The target, a deazaflavin-dependent nitroreductase from Actinomycetota, has this sequence: MTRGIPDAETIKAFNSNIVDEFRANGGKVGGPFAGSDLLLLTTTGAKSGRPRLAPLVYLRIDGKMFIVGSFAGADVDPAWVHNLRSDARAHVEVGTDAFDVTARELPPAERDELFPKVAAAAAGFGDYQARTSRVIPLFELQRA

The starting design, a minibinder of 63 residues, has this one: MTKEEEKEFEKAEEEMIKIIERAFKKNGSSVLTDEDKKILSKIRKKFLDEDAFNILDVLPFLD

A model of the two together, with the target as the first chain:
């Protein structure tokens, strides 16, 4: 069962509305993302050198935090993946906590071992991976 | 961005919205057609360093 079809306003204002609500409500948001485990990831833009903010759903697997570079299953990585590959240092807001991390991209064997747990958390990730030759990257967020 | 780049960015946002709406309305899920994935790939390549489009990494949690 889908949680709901996001409307155009939700899609268009995803970054700004989520960031404002996240920060105002101790890391919680309502609407279609209610109950999701969200964080705010700040990376260094690979081309601009400027901070770039991404609200992301994170997964906690075996006591570690992971983020998934799915980009709707398209054959390209999202921008924050390129940013982290250029500079693995990032800043994270989770709940009311804020801390620096190093984002470790999982090597292929480790990524493949973990990916079934990612797909179990949201079946769409498995569907995406099955329909692209791109290896959807996983990043572990390690508190600095 | 220049004003021209801003107009192109706004068009890319509108295209992304249509793609997401199409997936959920027609298929009831976040899974996209190959045609729509190609459109998103072009958008991402053109606007690599922008904060938009982050919803595309969380779509499966709406399924």
């Amino acid at each position: 069962m889908t949680r709901g079809i996001p409307d155009a306003e939700t899609i268009k204002a995803f970054n700004s509305n989520i960031v404002d609500e996240f920060r105002a409500n101790g890391g919680k948001v309502g609407g279609p993302f209610a109950g999701s485990d969200l964080l705010l990831l700040t990376t260094t833009g690979a081309k601009s050198g400027r901070p770039r903010l991404a609200p992301l759903v994170y997964l906690r697997i075996d006591g570690k935090m992971f983020i998934v570079g799915s980009f709707a299953g398209a054959d390209v990585d999202p921008a924050w993946v390129h940013n982290l590959r250029s500079d693995a240092r990032a800043h994270v807001e989770v709940g009311t906590d804020a801390f620096d991390v190093t984002a470790r991209e999982l090597p292929p064997a480790e990524r493949d071992e973990l990916f079934p747990k990612v797909a179990a958390a949201a079946a769409g990730f498995g569907d995406y991976q099955a329909r692209t030759s791109r290896v959807i990257p996983l990043f572990e967020l390690q508190r600095a | 961005m220049t004003k021209e780049e801003e107009k192109e960015f706004e068009k890319a946002e509108e295209e992304m919205i249509k793609i997401i709406e199409r997936a959920f309305k027609k298929n009831g899920s976040s899974v996209l057609t190959d045609e729509d994935k190609k459109i998103l790939s072009k958008i991402r390549k053109k606007f690599l360093d922008e904060d938009a489009f982050n919803i595309l990494d969380v779509l499966p949690f709406l399924d």

The site spans several parts of the target. The binder's first helix lies against the target's N-terminal stretch around Ile11, and its second follows the target loop from Phe71 to Pro78. A binder loop then passes the target's Ser48 and Arg52, leading into a short third helix that meets the target's Phe14, Phe33 and Trp80. All structures and effects on binding described here are computed, and none is measured.

What happens if we change the binder's isoleucine 20 to phenylalanine and leucine 62 to glutamine together? Ile20, in the first helix, rests on the target's Ile11. Leu62, in the tail, touches the target's Pro6, Pro32 and Phe33 and shares a backbone hydrogen bond with its Arg3. The pair is predicted to be harmful, and the variant cannot be placed reliably. Crowding at position 20 or lost nonpolar contact at 62 could be responsible, but this round cannot separate them.

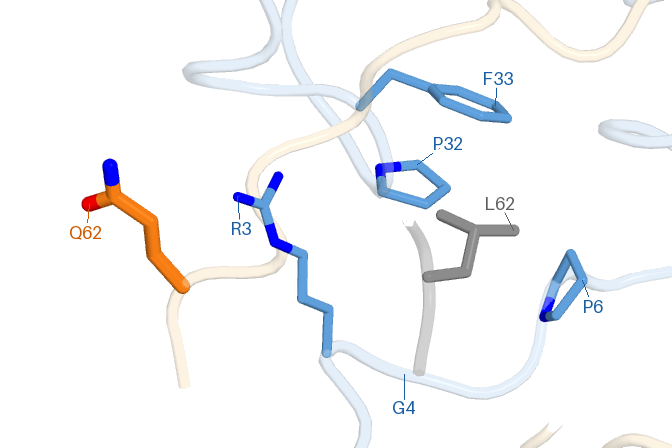
Leucine 62 to glutamine, with the variant laid onto the earlier pose, shows the old side chain in gray, the new in orange and target residues including Arg3, Pro6, Pro32 and Phe33 in blue. In every panel, a dashed line is a polar contact in that particular model; some don't hold up in repeat predictions, and the text doesn't count them.

How about glutamate 50 to isoleucine, at a binder loop position that only grazes the target's Ala79? Predicted affinity decreases sharply, and no dependable pose emerges. So faint a contact does not explain the loss, though a branched, nonpolar side chain may suit this loop poorly.

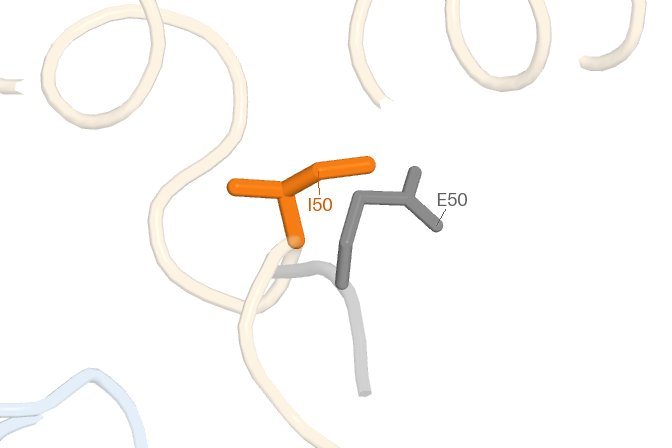
Glutamate 50 to isoleucine is shown with no target residue near enough to draw.

What would you expect from lysine 37 to isoleucine, in the binder's second helix? The lysine lies against the target's Gly73 and Ala74 and hydrogen bonds to the backbone of its Arg131. The modelled interface deteriorates, so the starting design stays. The new contacts are uncertain, but isoleucine lacks lysine's reach and its amino group, which probably costs that bond.

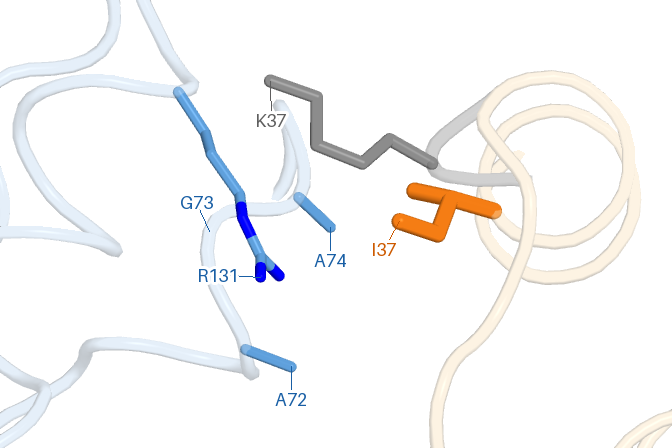
Lysine 37 to isoleucine appears beside the target's Ala72, Gly73, Ala74 and Arg131.

What if arginine 44 to glutamine comes together with alanine 52 to proline? From the binder's second helix, Arg44 touches the target's Phe71, Val76 and Pro78 and hydrogen bonds to the backbone of its Asp77, while Ala52, in the binder loop, has no lasting contact. Predicted affinity increases, and both edits enter the best design so far.

Gln44 keeps only Phe71 and Val76, and Pro52 brushes the target's Asn15. Elsewhere, the binder's Glu13 and Glu21 gain hydrogen bonds to the target's Asn15 and Ala8 backbone respectively, while the third helix loses some contacts. Proline may stiffen the loop in a useful shape, although neither edit is tested alone here.

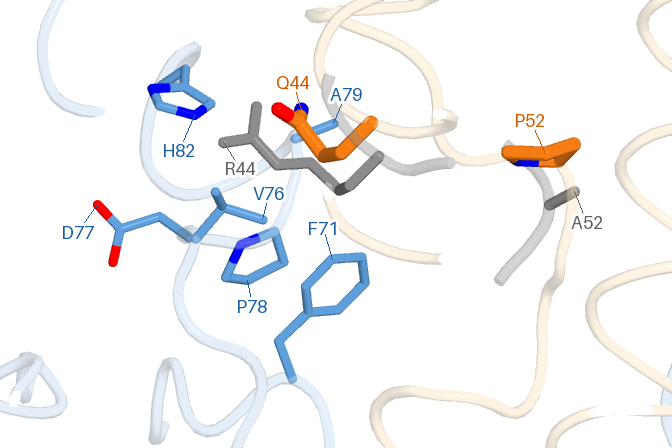
Arginine 44 to glutamine and alanine 52 to proline are shown with target residues including Phe71, Val76, Asp77 and Pro78.

How does the binder respond to glutamate 50 to proline plus asparagine 54 to arginine? Glu50 now forms a salt bridge with the target's Arg52. Asn54, in the third helix, touches the target's Pro55 and hydrogen bonds through its own backbone to the target's Asn15. These edits are expected to reduce affinity greatly, and they leave no trustworthy pose. Proline cannot make the salt bridge, and arginine brings bulk and positive charge, so either or both may be at fault.

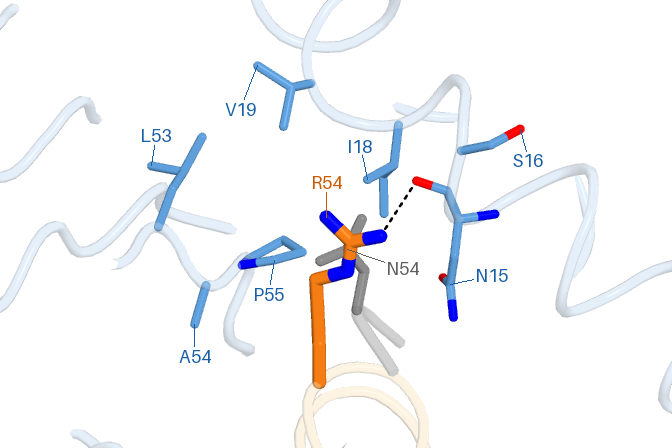
Asparagine 54 to arginine is drawn among target residues including Asn15, Ile18, Leu53 and Pro55.

And lysine 45 to tyrosine, where the binder's second helix just skims the target's Val76? This is predicted to be very harmful, and the binder's placement becomes uncertain. The contacts offer no explanation for so large an effect.

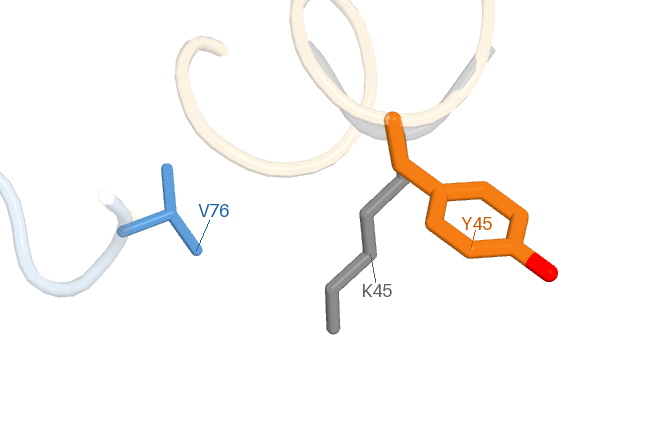
Lysine 45 to tyrosine is seen near the target's Val76, with the variant laid onto the earlier pose.

What follows from phenylalanine 53 to methionine? In the best design so far, this binder loop residue leans on the target's Ile11 and Asn15. The modelled interface improves, and the edit is carried forward. Methionine touches Asn15 and adds no partner in this round, so the contacts do not account for the gain. Perhaps a flexible chain fits more easily than a rigid ring.

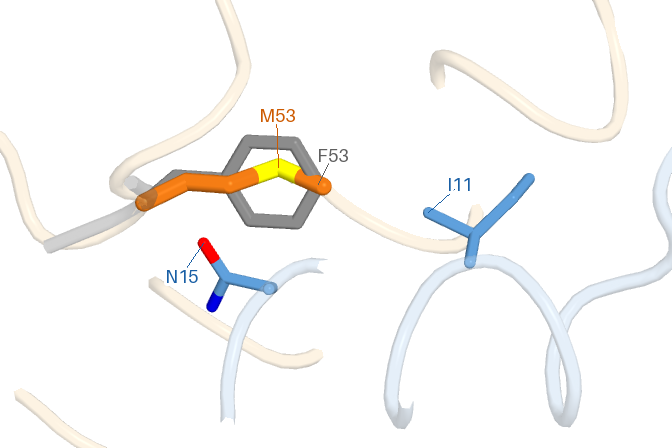
Phenylalanine 53 to methionine is shown with the target's Ile11 and Asn15.

Where does serine 30 to leucine take us? The serine, in the loop between the binder's first two helices, hydrogen bonds to the target's Tyr128. The edit is expected to enhance affinity, and it is kept. Leucine gives up that bond and settles against the target's Ala72. Nearby, the binder's Leu32 reaches the target's Ala74 and the binder's Lys37 shifts from Ala74 to Asp75, though some packing is lost elsewhere. Nonpolar cover for this target loop seems to be worth more than the serine's bond.

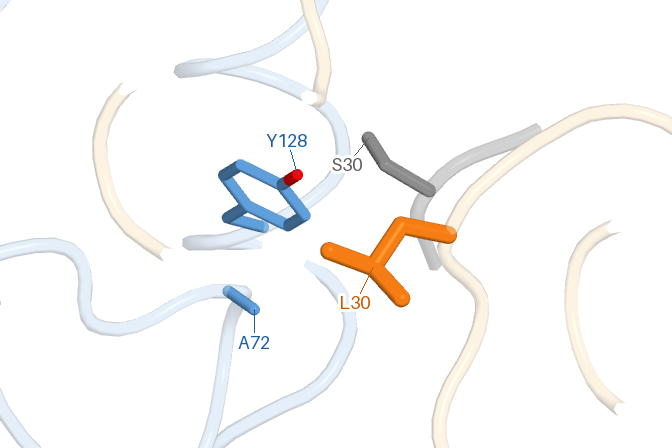
Serine 30 to leucine appears with the target's Ala72 and Tyr128.

What does leucine 62 to phenylalanine do, where the binder's tail meets the target's Pro32 and Phe33? Predicted affinity is about the same, so leucine stays. The ring touches only Phe33, suggesting that one nonpolar side chain can roughly stand in for another here.

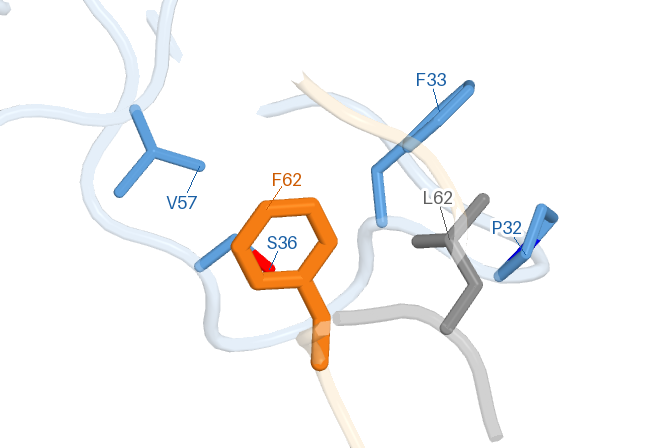
Leucine 62 to phenylalanine is drawn with the target's Pro32, Phe33, Ser36 and Val57.

What about aspartate 63 to glutamine, at the binder's C-terminus, which has no stable partner on the target? The edit is predicted to be harmless but brings no gain, and it is not kept. Glutamine finds no partner either, which probably explains why the side chain's charge matters little.

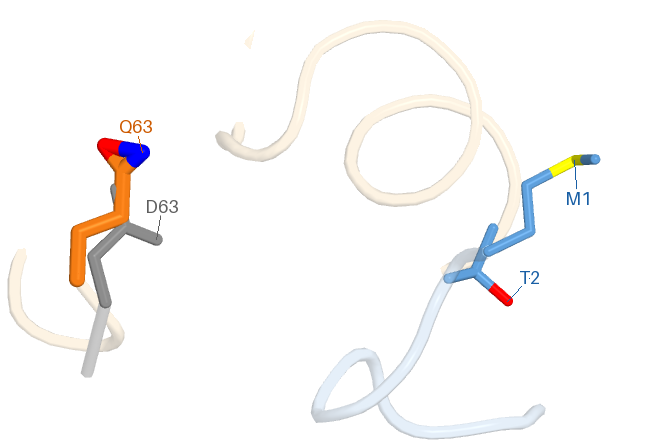
Aspartate 63 to glutamine is shown with the target's Met1 and Thr2.

How would phenylalanine 61 to tyrosine fare? This binder tail residue sits against the target's Val57, Ala122 and Phe125. The modelled interface holds about level, and phenylalanine remains. Tyrosine touches the target's Gly124 instead, while the binder's Val58 picks up the target's Val57, so gains and losses may cancel.

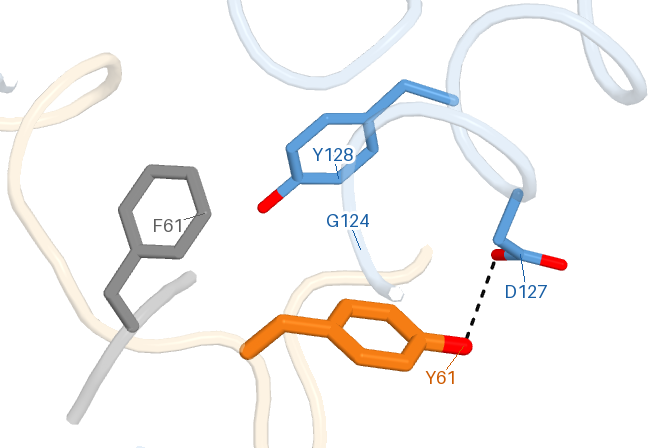
Phenylalanine 61 to tyrosine is seen by the target's Gly124, Asp127 and Tyr128, with the old binder laid onto the new pose.

And phenylalanine 24 to tyrosine, where the binder's first helix rests on the target's Pro6? Predicted affinity hardly moves, and the edit is set aside. Tyrosine keeps the Pro6 contact, so the ring appears to do the work with or without a hydroxyl.

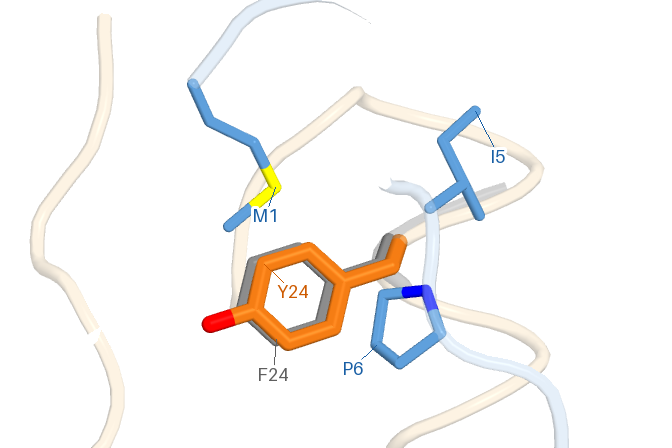
Phenylalanine 24 to tyrosine appears beside the target's Met1, Ile5 and Pro6.

What comes of aspartate 51 to methionine? This binder loop residue now touches the target's Phe71 and Ala79 and hydrogen bonds to the Ala79 backbone. The edit is expected to reduce affinity. Methionine retains only Phe71, and the binder's Asp57 loses hydrogen bonds to the target's Ser70 and Phe71. The aspartate likely anchors the loop through a bond that methionine cannot replace.

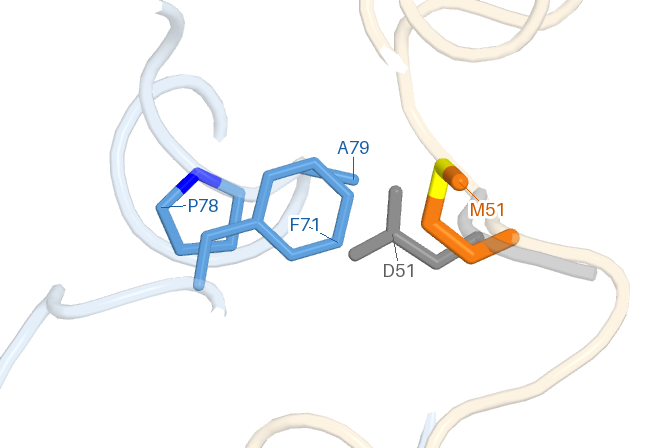
Aspartate 51 to methionine is shown with the target's Phe71, Pro78 and Ala79.

What if we change the binder's glutamine 44 to arginine, its starting residue? At this point the glutamine touches only the target's Val76. The edit is predicted to be helpful and joins the best design so far. Arginine stretches along the target's Val76, Pro78, Ala79 and His82 and again hydrogen bonds to the Asp77 backbone. Its length and guanidinium group probably suit this loop, despite a few contacts lost elsewhere. This also suggests that the earlier paired gain came from Pro52.

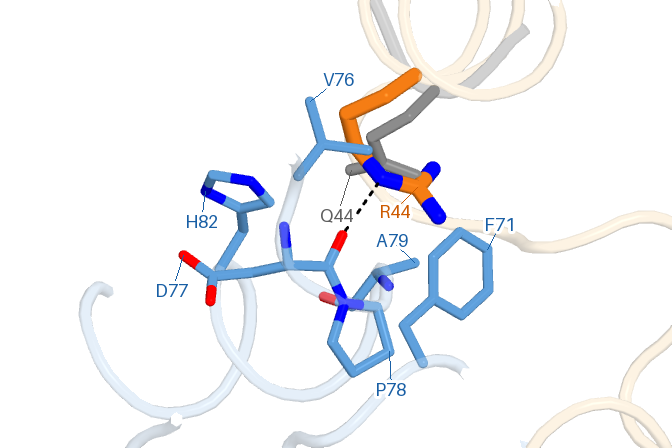
Glutamine 44 to arginine is drawn with target residues including Val76, Asp77, Pro78 and His82.

What would you predict for isoleucine 55 to phenylalanine, in the binder's third helix? The isoleucine nestles against the target's Phe14, Asn15 and Ile18, and its backbone hydrogen bonds to Asn15. The modelled interface deteriorates severely. Phenylalanine merely grazes Asn15, and the binder's Met16 and Leu40 both lose the target's Phe71. The ring is probably too large or too flat for this spot, disturbing the fit further away.

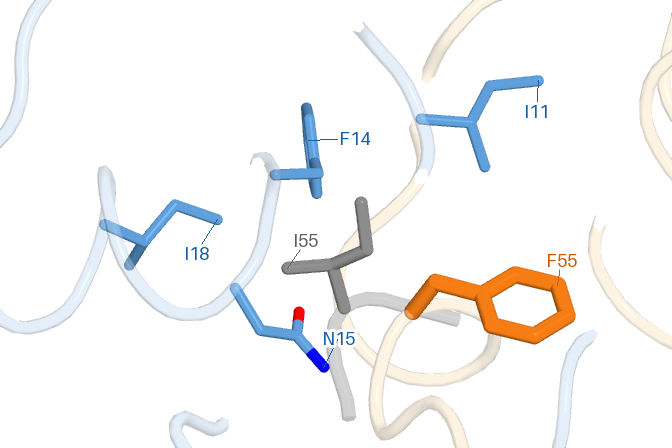
Isoleucine 55 to phenylalanine appears with the target's Ile11, Phe14, Asn15 and Ile18.

How does aspartate 51 to methionine play out with the binder's Arg44 in place? The aspartate still touches the target's Phe71 and Ala79 and bonds to the Ala79 backbone. Predicted affinity decreases steeply this time. Methionine again keeps only Phe71, while the binder's Met16 and Leu40 lose that ring and its Leu48 loses the target's His82. Losses in both backgrounds support the idea of a short polar anchor here.

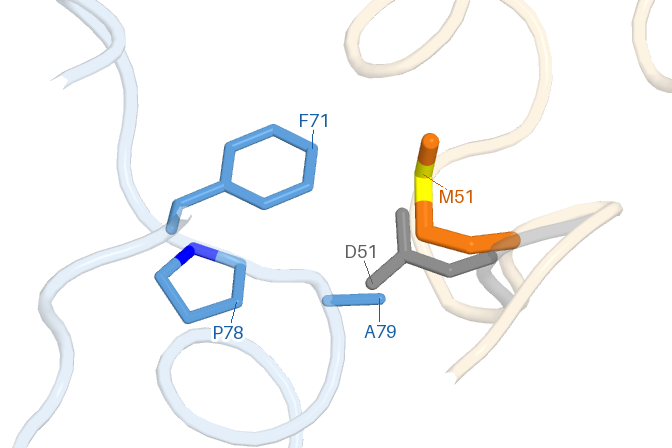
Aspartate 51 to methionine is seen beside the target's Phe71, Pro78 and Ala79.

The best design overall comes from the round that restores Arg44, and its predicted affinity is far above that of the start, with a confidently modelled interface. It carries serine 30 to leucine, alanine 52 to proline and phenylalanine 53 to methionine.

Its sequence is: MTKEEEKEFEKAEEEMIKIIERAFKKNGSLVLTDEDKKILSKIRKKFLDEDPMNILDVLPFLD

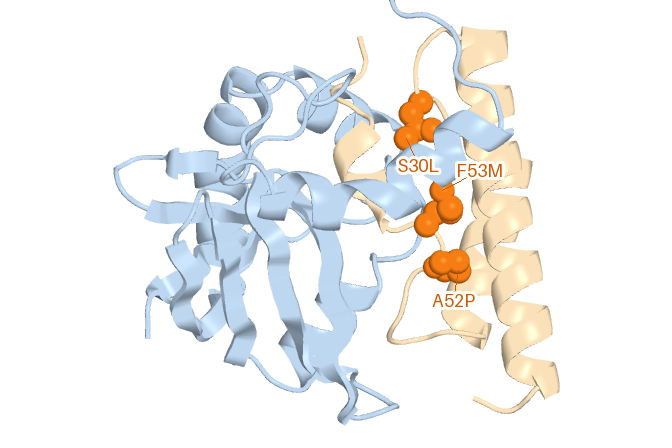
The whole final complex shows the target in pale blue and the binder in pale orange, with side chains that differ from the start as orange spheres.

So what does this target want from a binder? Along the target's stretch from Phe71 to His82, the predictions favor a nonpolar leucine at binder position 30 and side chains that can bond to target backbone: lysine at 37, arginine at 44 and aspartate at 51. Facing the target helix around Asn15, they favor flexible methionine at 53, compact isoleucine at 55 and probably proline at 52. Glutamate at 50 pairs with the target's Arg52, and the binder's Asp49 and Asp57 add polar contacts, though no round tests those two.

The predictions tolerate conservative edits at binder positions 24, 61, 62 and 63. They argue against nonpolar replacements for the charged residues at 37, 50 and 51, against tyrosine at 45 and phenylalanine at 55, and against pairing Phe20 with Gln62 or Pro50 with Arg54.